Side-chain replacements in a nanobody against a HAMP domain-containing histidine kinase

The target was a HAMP domain-containing histidine kinase from a Chitinophagaceae bacterium, possibly just one domain of it. The site combined a helix with neighboring strands and loops.

Target sequence: MKNMIAEQQTTSRLFQLVEQLVRSSQPSLTKSHSCVVNDIPEDLLVHTDQEMLSTVISGMLGIAITNAKDSCIRISATMNSNMVNLDLRDYNRFNSYSSASGLRHMQTLVSRIGGTLALVSRRQGEKTIALSFPCRQDAA

Starting nanobody (VHH): EVQLVESGGGLVQTGDSLRLSCAASGSDGPIDASAWFRQAPGKQRELVARVLQSGETNYADFAKVRFTISRDTAKQTVYLQMSSLRPEDTAVYYCAVIIDIILYWGQGTQVTVSS

Predicted starting complex, target first:
Amino acid sequence: MKNMIAEQQTTSRLFQLVEQLVRSSQPSLTKSHSCVVNDIPEDLLVHTDQEMLSTVISGMLGIAITNAKDSCIRISATMNSNMVNLDLRDYNRFNSYSSASGLRHMQTLVSRIGGTLALVSRRQGEKTIALSFPCRQDAA
Amino acid sequence: EVQLVESGGGLVQTGDSLRLSCAASGSDGPIDASAWFRQAPGKQRELVARVLQSGETNYADFAKVRFTISRDTAKQTVYLQMSSLRPEDTAVYYCAVIIDIILYWGQGTQVTVSS
């Protein structure tokens, strides 16, 4: 194997990764009468273990959708100081995170990508699942 | 109720060192992650450094050489050792911790570095 050491991480567009995961979640979104709006910049590049990141984001989506009812879940991301900050926001203040134990179980997985996971209550009852993880910035 | 108490800030001269402390109280759970942020007047809050429960650390580029984050898990305290301080390090420094997946913030401690 001539290229075996250089190949665990790739550069990808975070927007496209999330779009694929949202499509996979459509049956659950329909059942909860909810939708996802993907506000991630289309040109935001991440260099990381894509399989691990997909597993983390899929888990975050699953928890958000399971706790959603009649809501619009908005996903956004920024990059600062080689850290990606990805937020899932649910603007329906009547939703609760009764299954927050799922987020606690994900902390171990998130820490393996060097990340943190938190549930944040914002103004007007808005709930946010916040992921932060290190990522090298690549030139486009 | 979780409370974060920051200390160690103050007025110092260029080239000086300071050690910031942030003690968490009112929680029985372990700290999943700790971080220091800073915000200069008129600027956005920015990450300085963080440490995970595993001990893994991450630093902003401006902090990598001059600042060290550490923790004392027995005291539920996180520290920021700042060396070779410069006037551009002047800011309010905020402690942030994640306990039981909830993010908590301190009230901030002022660091002022004079020429």

All structures and binding outcomes here were computed, not measured. Numbering is sequential along each chain and follows no antibody scheme. Every replacement was in the binder.

In the starting design, CDR3 lay against the target helix from A100 to Q107 and the strand from T116 to V120, while CDR2 met target M83 and G114. Each trial was compared with the working design, meaning the best one so far.

Trial 1 was D100Y+I101Q, in CDR3. Binder D100 had formed a salt bridge with target R104, while I101 had rested against target A100, L103, R104 and Q107, with a backbone hydrogen bond to L119. Predicted affinity turned out much lower. The variant could not be placed reliably. Losing the charge pair or putting a polar amide on a hydrophobic patch could each have been responsible.

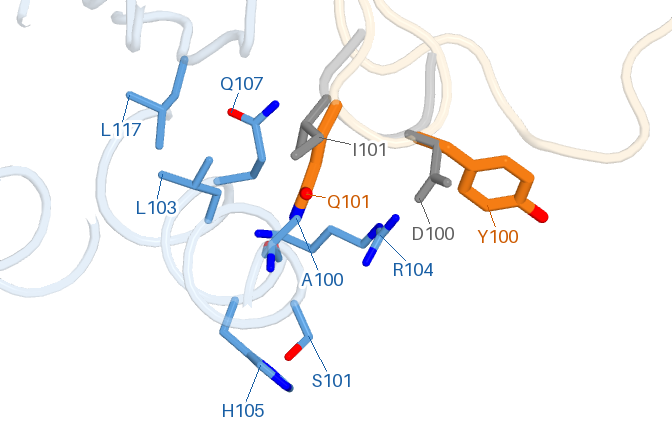
D100Y+I101Q laid onto the earlier pose near target L103, R104 and Q107, with old side chains gray, new ones orange and target residues blue. Only one of the repeated predictions is pictured each time, with dashes for its possible hydrogen bonds; the text goes by what most predictions agree on, which may be fewer bonds.

Trial 2 was E56D+I102T. Binder E56, in CDR2, had only grazed target S111 and G114, and I102, in CDR3, had leaned on target L119. When the pair was introduced, modelled binding declined. No dependable binding geometry emerged. Threonine may have been too polar a partner for leucine, though its effect was not isolated.

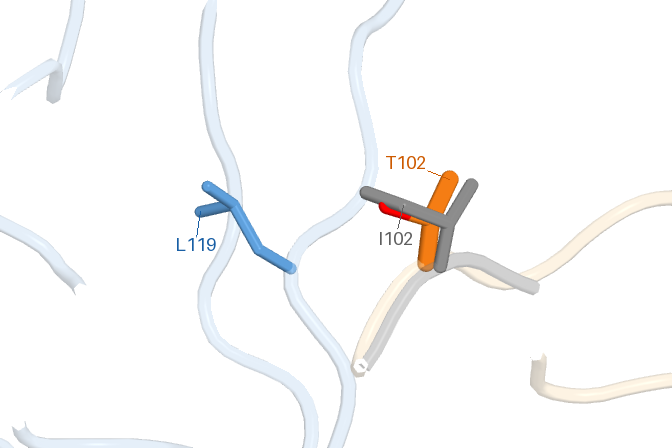
I102T beside target L119.

Trial 3 was R50S+I98K. Binder R50, in CDR2, had touched target M83 and hydrogen-bonded to the G114 backbone, while I98, in CDR3, had covered target T116 and A118. The thing to know about this pair is that it greatly weakened the predicted interaction. The pose became uncertain. Serine probably lacked the reach for G114, and lysine brought a charge to a largely nonpolar contact.

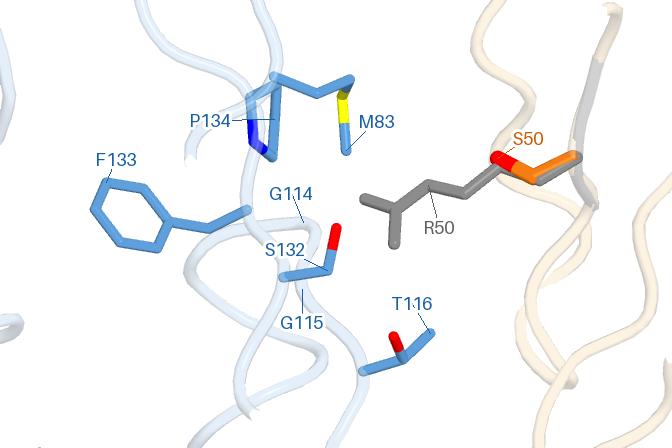
R50S laid onto the earlier pose near target M83, G114 and T116.

Trial 4 was R50F alone, replacing the same arginine beside target M83 and G114. The variant's computed affinity decreased sharply. It found no convincing placement. A phenyl ring cannot donate the hydrogen bond, so hydrophobic bulk was apparently no substitute for the polar tip.

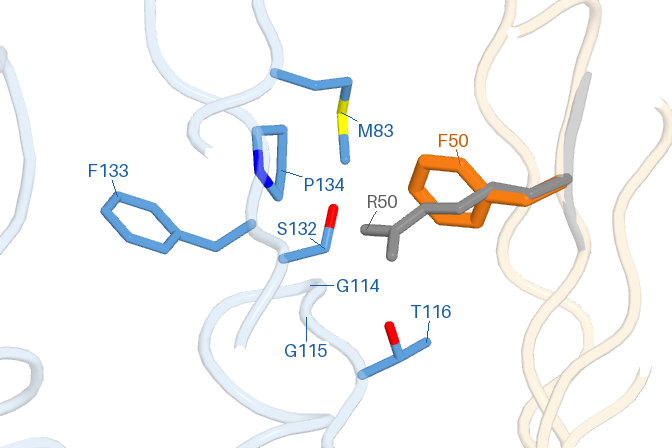
R50F laid onto the earlier pose near target M83, G114 and P134.

Trial 5 was N58W, in CDR2, where asparagine had only brushed target M83, G114 and P134. The outcome was a predicted gain in binding, and N58W entered the working design. The tryptophan lay against target S81, M83 and P134, while binder R50 gave up its contact with M83. The broad indole likely covered methionine and proline surface that asparagine had left open.

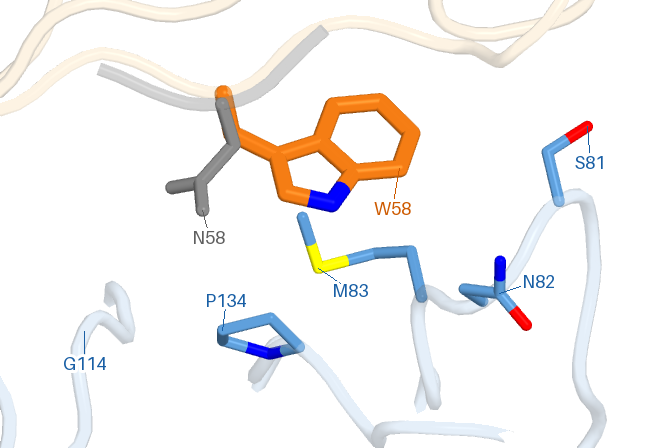
N58W with target S81, M83 and P134.

Trial 6 was I98T+L103F, both in CDR3. Binder I98 had sat on target T116 and A118, and binder L103 on target V120. Expected affinity turned out much lower. With no trustworthy pose, the cause stayed open: threonine may have offered too little hydrophobic surface, or the ring may have fitted poorly against the strand.

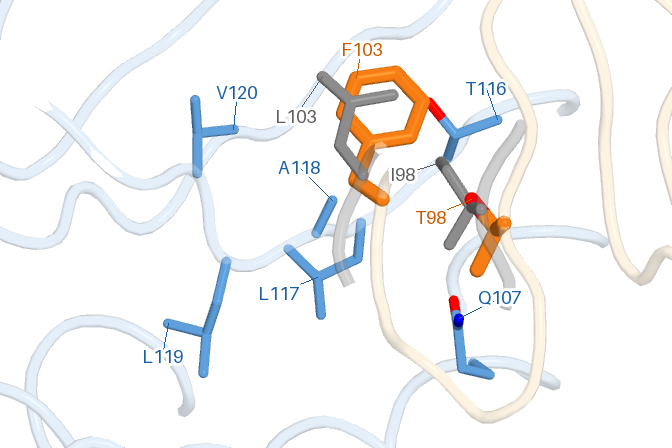
I98T+L103F laid onto the earlier pose near target T116, A118 and V120.

Trial 7 was L52I+I101G. Binder L52, in CDR2, had touched target G114. I101 had nestled among target A100, L103, Q107, L117 and A118, its backbone bonded to L119. With these replacements, predicted binding declined steeply. The complex was poorly defined. Glycine probably emptied the space between helix and strand and loosened CDR3, although L52I may have contributed.

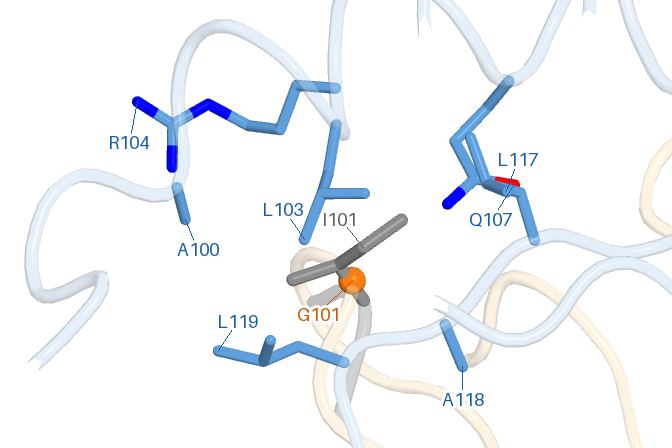
I101G among target A100, L103, Q107 and L119.

Trial 8 was L103W, at the binder leucine that had rested on target V120. This replacement greatly weakened the modelled interaction. The nanobody adopted a different pose, with the tryptophan against target N85, T116, A130 and S132. The shift suggested that the original arrangement could not accommodate so large a ring.

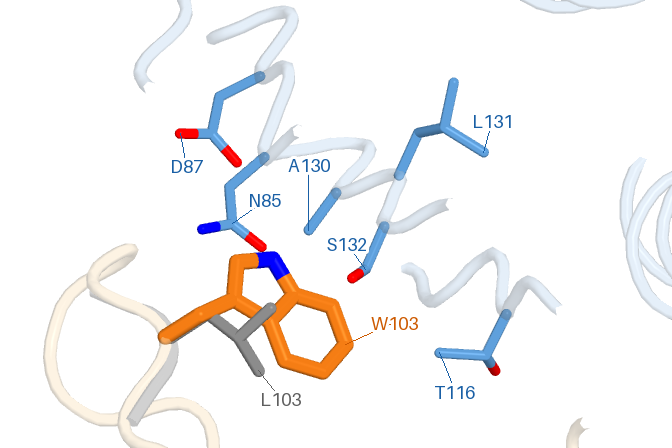
L103W near target N85, T116, A130 and S132, with the old binder laid onto the new pose.

Trial 9 was D100Y+I101F. Binder D100 had paired with target R104, and I101 had sat between helix and strand. The variant's predicted affinity decreased. Tyrosine hardly reached R104. Phenylalanine kept the backbone bond to target L119 and touched L103, R104 and Q107 on the helix, but lost A100, L117 and A118. Binder I98 also came off target A118. Both the missing salt bridge and looser strand packing were plausible causes.

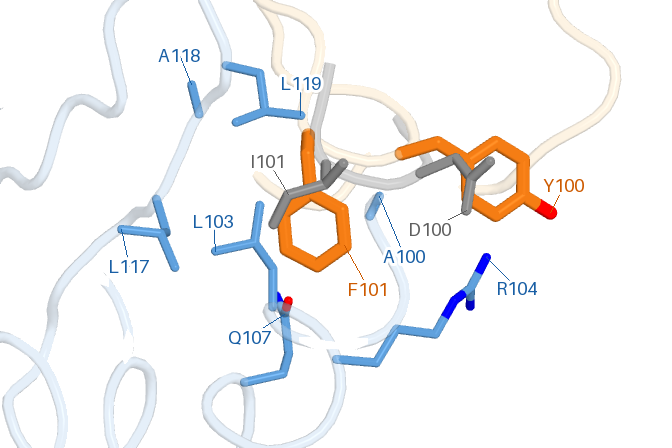
D100Y+I101F with target L103, R104, Q107 and L119.

Trial 10 was D32T+I98G. Binder D32, in CDR1, had skimmed target Q107, and I98 had covered target T116 and A118. The outcome was a large loss of computed binding. No reliable pose remained. Stripping the side chain from position 98 seemed the likelier cause, but the replacements were not tested separately.

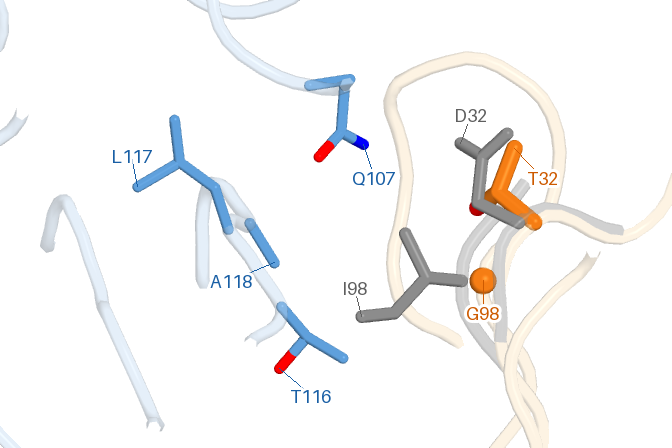
D32T+I98G laid onto the earlier pose near target Q107, T116 and A118.

Trial 11 was R50K+I101V. Binder R50 had bonded to the target G114 backbone, and I101 had contacted target A100, L103, Q107, L117 and A118. Predicted affinity turned out much lower. Lysine kept the hydrogen bond and touched target M83. Valine retained the backbone bond to target L119 but packed only against L103 and R104. It may have underfilled the space, though a cost from lysine could not be excluded.

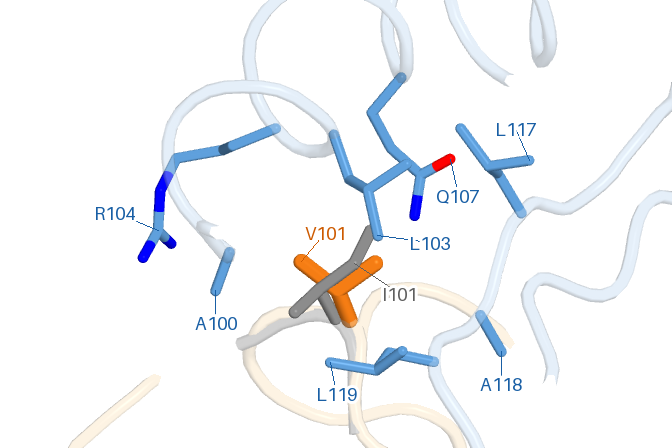
I101V with target L103, R104 and L119.

Trial 12 was L52F, where leucine had lain against target G114. When it was introduced into the working design, modelled binding declined sharply. Yet the ring touched target G114, G115 and T116, and binder R50 gained contact with target T116 and a hydrogen bond to S132. These contacts did not explain the loss.

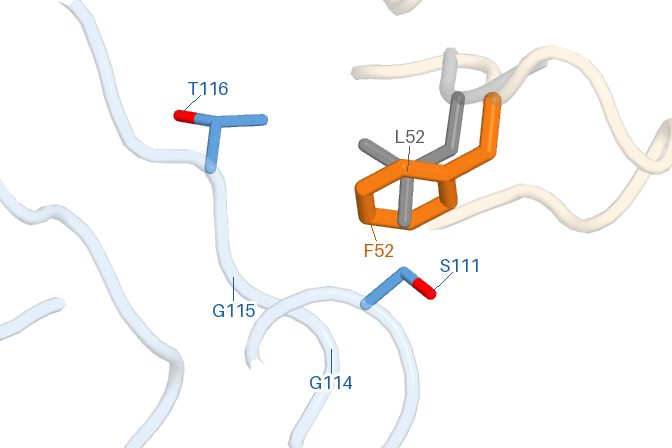
L52F beside target G114, G115 and T116.

Trial 13 was I98Y+D100Q. Binder I98 had rested on target T116 and A118, and D100 had paired with target R104. The thing to know here is that the predicted interaction weakened greatly. The binder's placement was unresolved. Tyrosine may have crowded the strand, and neutral glutamine could not preserve the salt bridge.

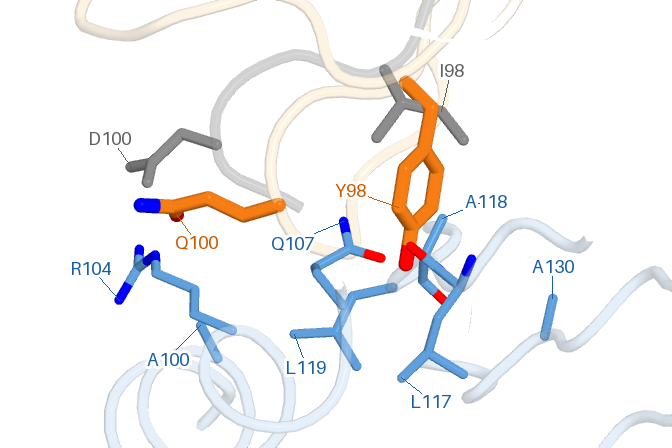
I98Y+D100Q laid onto the earlier pose near target R104 and A118.

Trial 14 was D32L+L103R. Binder D32 had made marginal contact with target Q107, and binder L103 had touched target V120. The variant's expected affinity increased, and both replacements joined N58W in the working design. Leucine still only grazed Q107, while arginine kept the V120 contact and added a backbone hydrogen bond with target L119. New backbone hydrogen bonds also linked binder D61 to target S81 and binder D100 to target Q107, although I101 left Q107. Better pairing of CDR3 with the strand may have helped, but neither replacement could be credited alone.

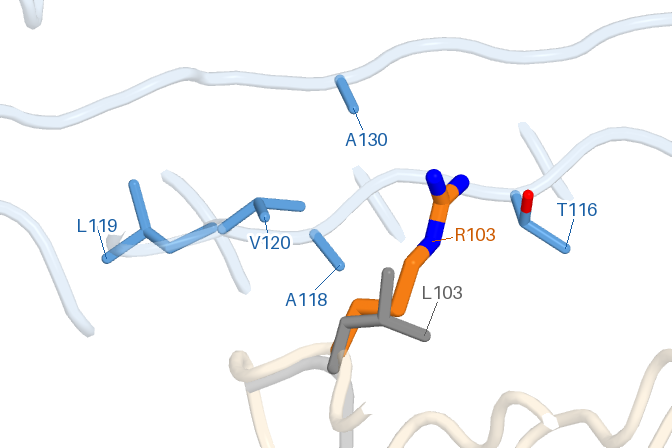
L103R with target A118, L119 and V120.

Trial 15 was W58N+R103E. Binder W58 had covered target S81 and M83, and R103 had engaged target L119 and V120. The outcome was a loss of predicted binding. Glutamate preserved the arginine's contacts. Asparagine touched only M83, and although binder R50 regained that methionine, framework L47 lost it and D61 lost its bond to target S81. This fitted the earlier benefit of tryptophan, though the charge reversal may also have mattered.

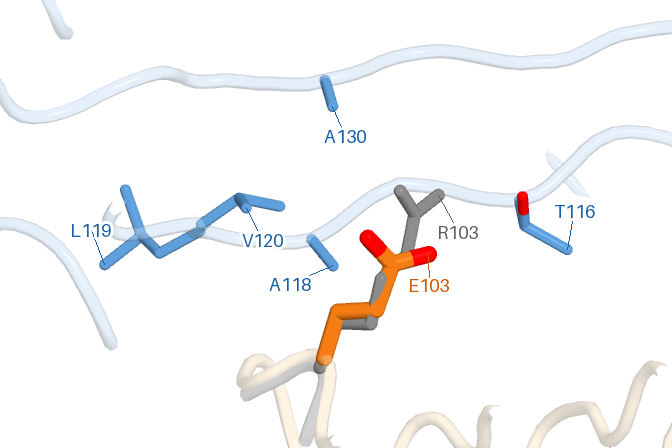
R103E with target L119, V120 and A130.

Trial 16 was L32V+R103M. Binder L32 had scarcely reached target Q107, while R103 had lain on target V120 with its backbone bonded to L119. Computed affinity turned out higher, and both replacements were carried forward. Valine settled against Q107, and methionine kept the arginine's contacts. Binder D61 lost its bond to target S81, and I101 its packing against target L119. The compact valine may have fitted the helix better, and an uncharged, flexible chain may have suited V120.

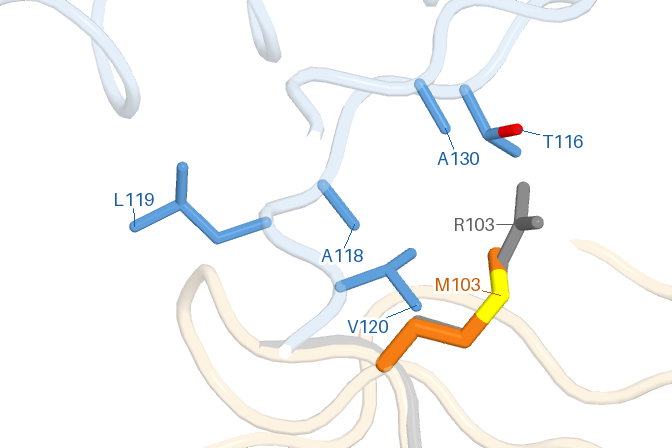
R103M with target L119, V120 and A130.

Trial 17 was V32P+I101L. Binder V32 had touched target Q107, and I101 had touched target A100, L103 and R104. With this pair introduced, predicted binding declined steeply. Proline made little contact with Q107, and leucine shifted to target L103, Q107 and L117 while keeping its backbone bond to L119. Binder A33 gained contact with target T116, but D100 lost its bond to target Q107, and both I102's packing and M103's backbone bond to target L119 disappeared. Either leucine's different branching or proline's rigidity may have unsettled CDR3.

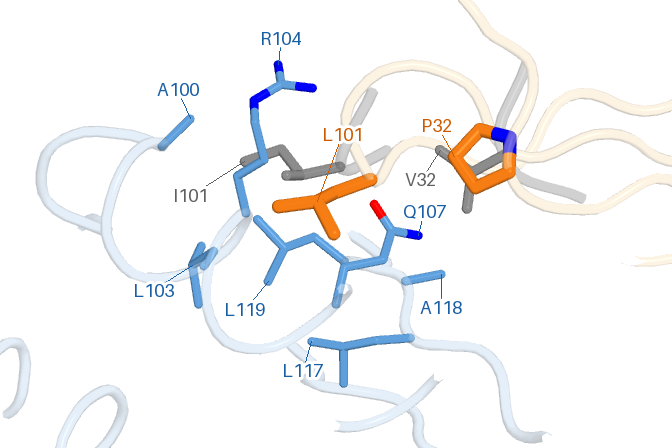
V32P+I101L with target L103, Q107, L117 and L119.

The best design came from trial 16. It carried D32V+N58W+L103M relative to the starting nanobody and was predicted to bind far better.

Final sequence: EVQLVESGGGLVQTGDSLRLSCAASGSDGPIVASAWFRQAPGKQRELVARVLQSGETWYADFAKVRFTISRDTAKQTVYLQMSSLRPEDTAVYYCAVIIDIIMYWGQGTQVTVSS

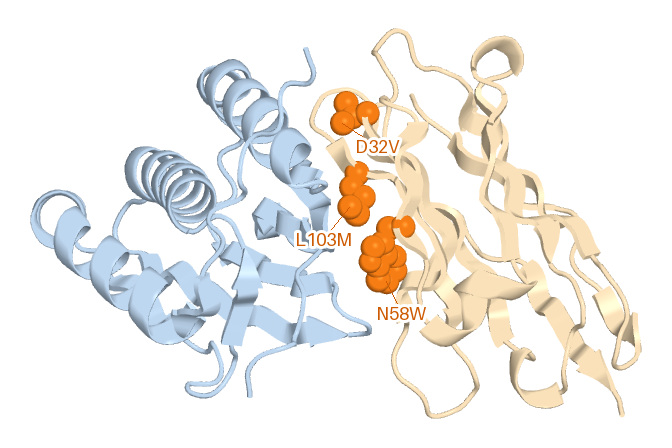
The whole final complex, with the target pale blue, the binder pale orange and side chains that differ from the start as orange spheres.

Overall, the predictions favored a CDR3 whose backbone paired with target L119 through binder positions 101 and 103. They favored isoleucine at 98 over target T116 and A118, aspartate at 100 opposite target R104, isoleucine at 101 against the helix, and isoleucine at 102 on L119, although these positions were changed only in paired replacements. At binder 103, a flexible, unbranched chain such as methionine appeared to suit target V120.

Around that core, the predictions favored tryptophan at 58 over target S81 and M83, the only gain traced to a single replacement. They also favored arginine at 50 and leucine at 52 beside target G114, and a small hydrophobic residue such as valine at 32 against target Q107. They disfavored aromatic rings at binder 50, 52 and 103, along with every variant that removed the charge at 100 or replaced isoleucine at 98 or 101, including those with valine or leucine at 101.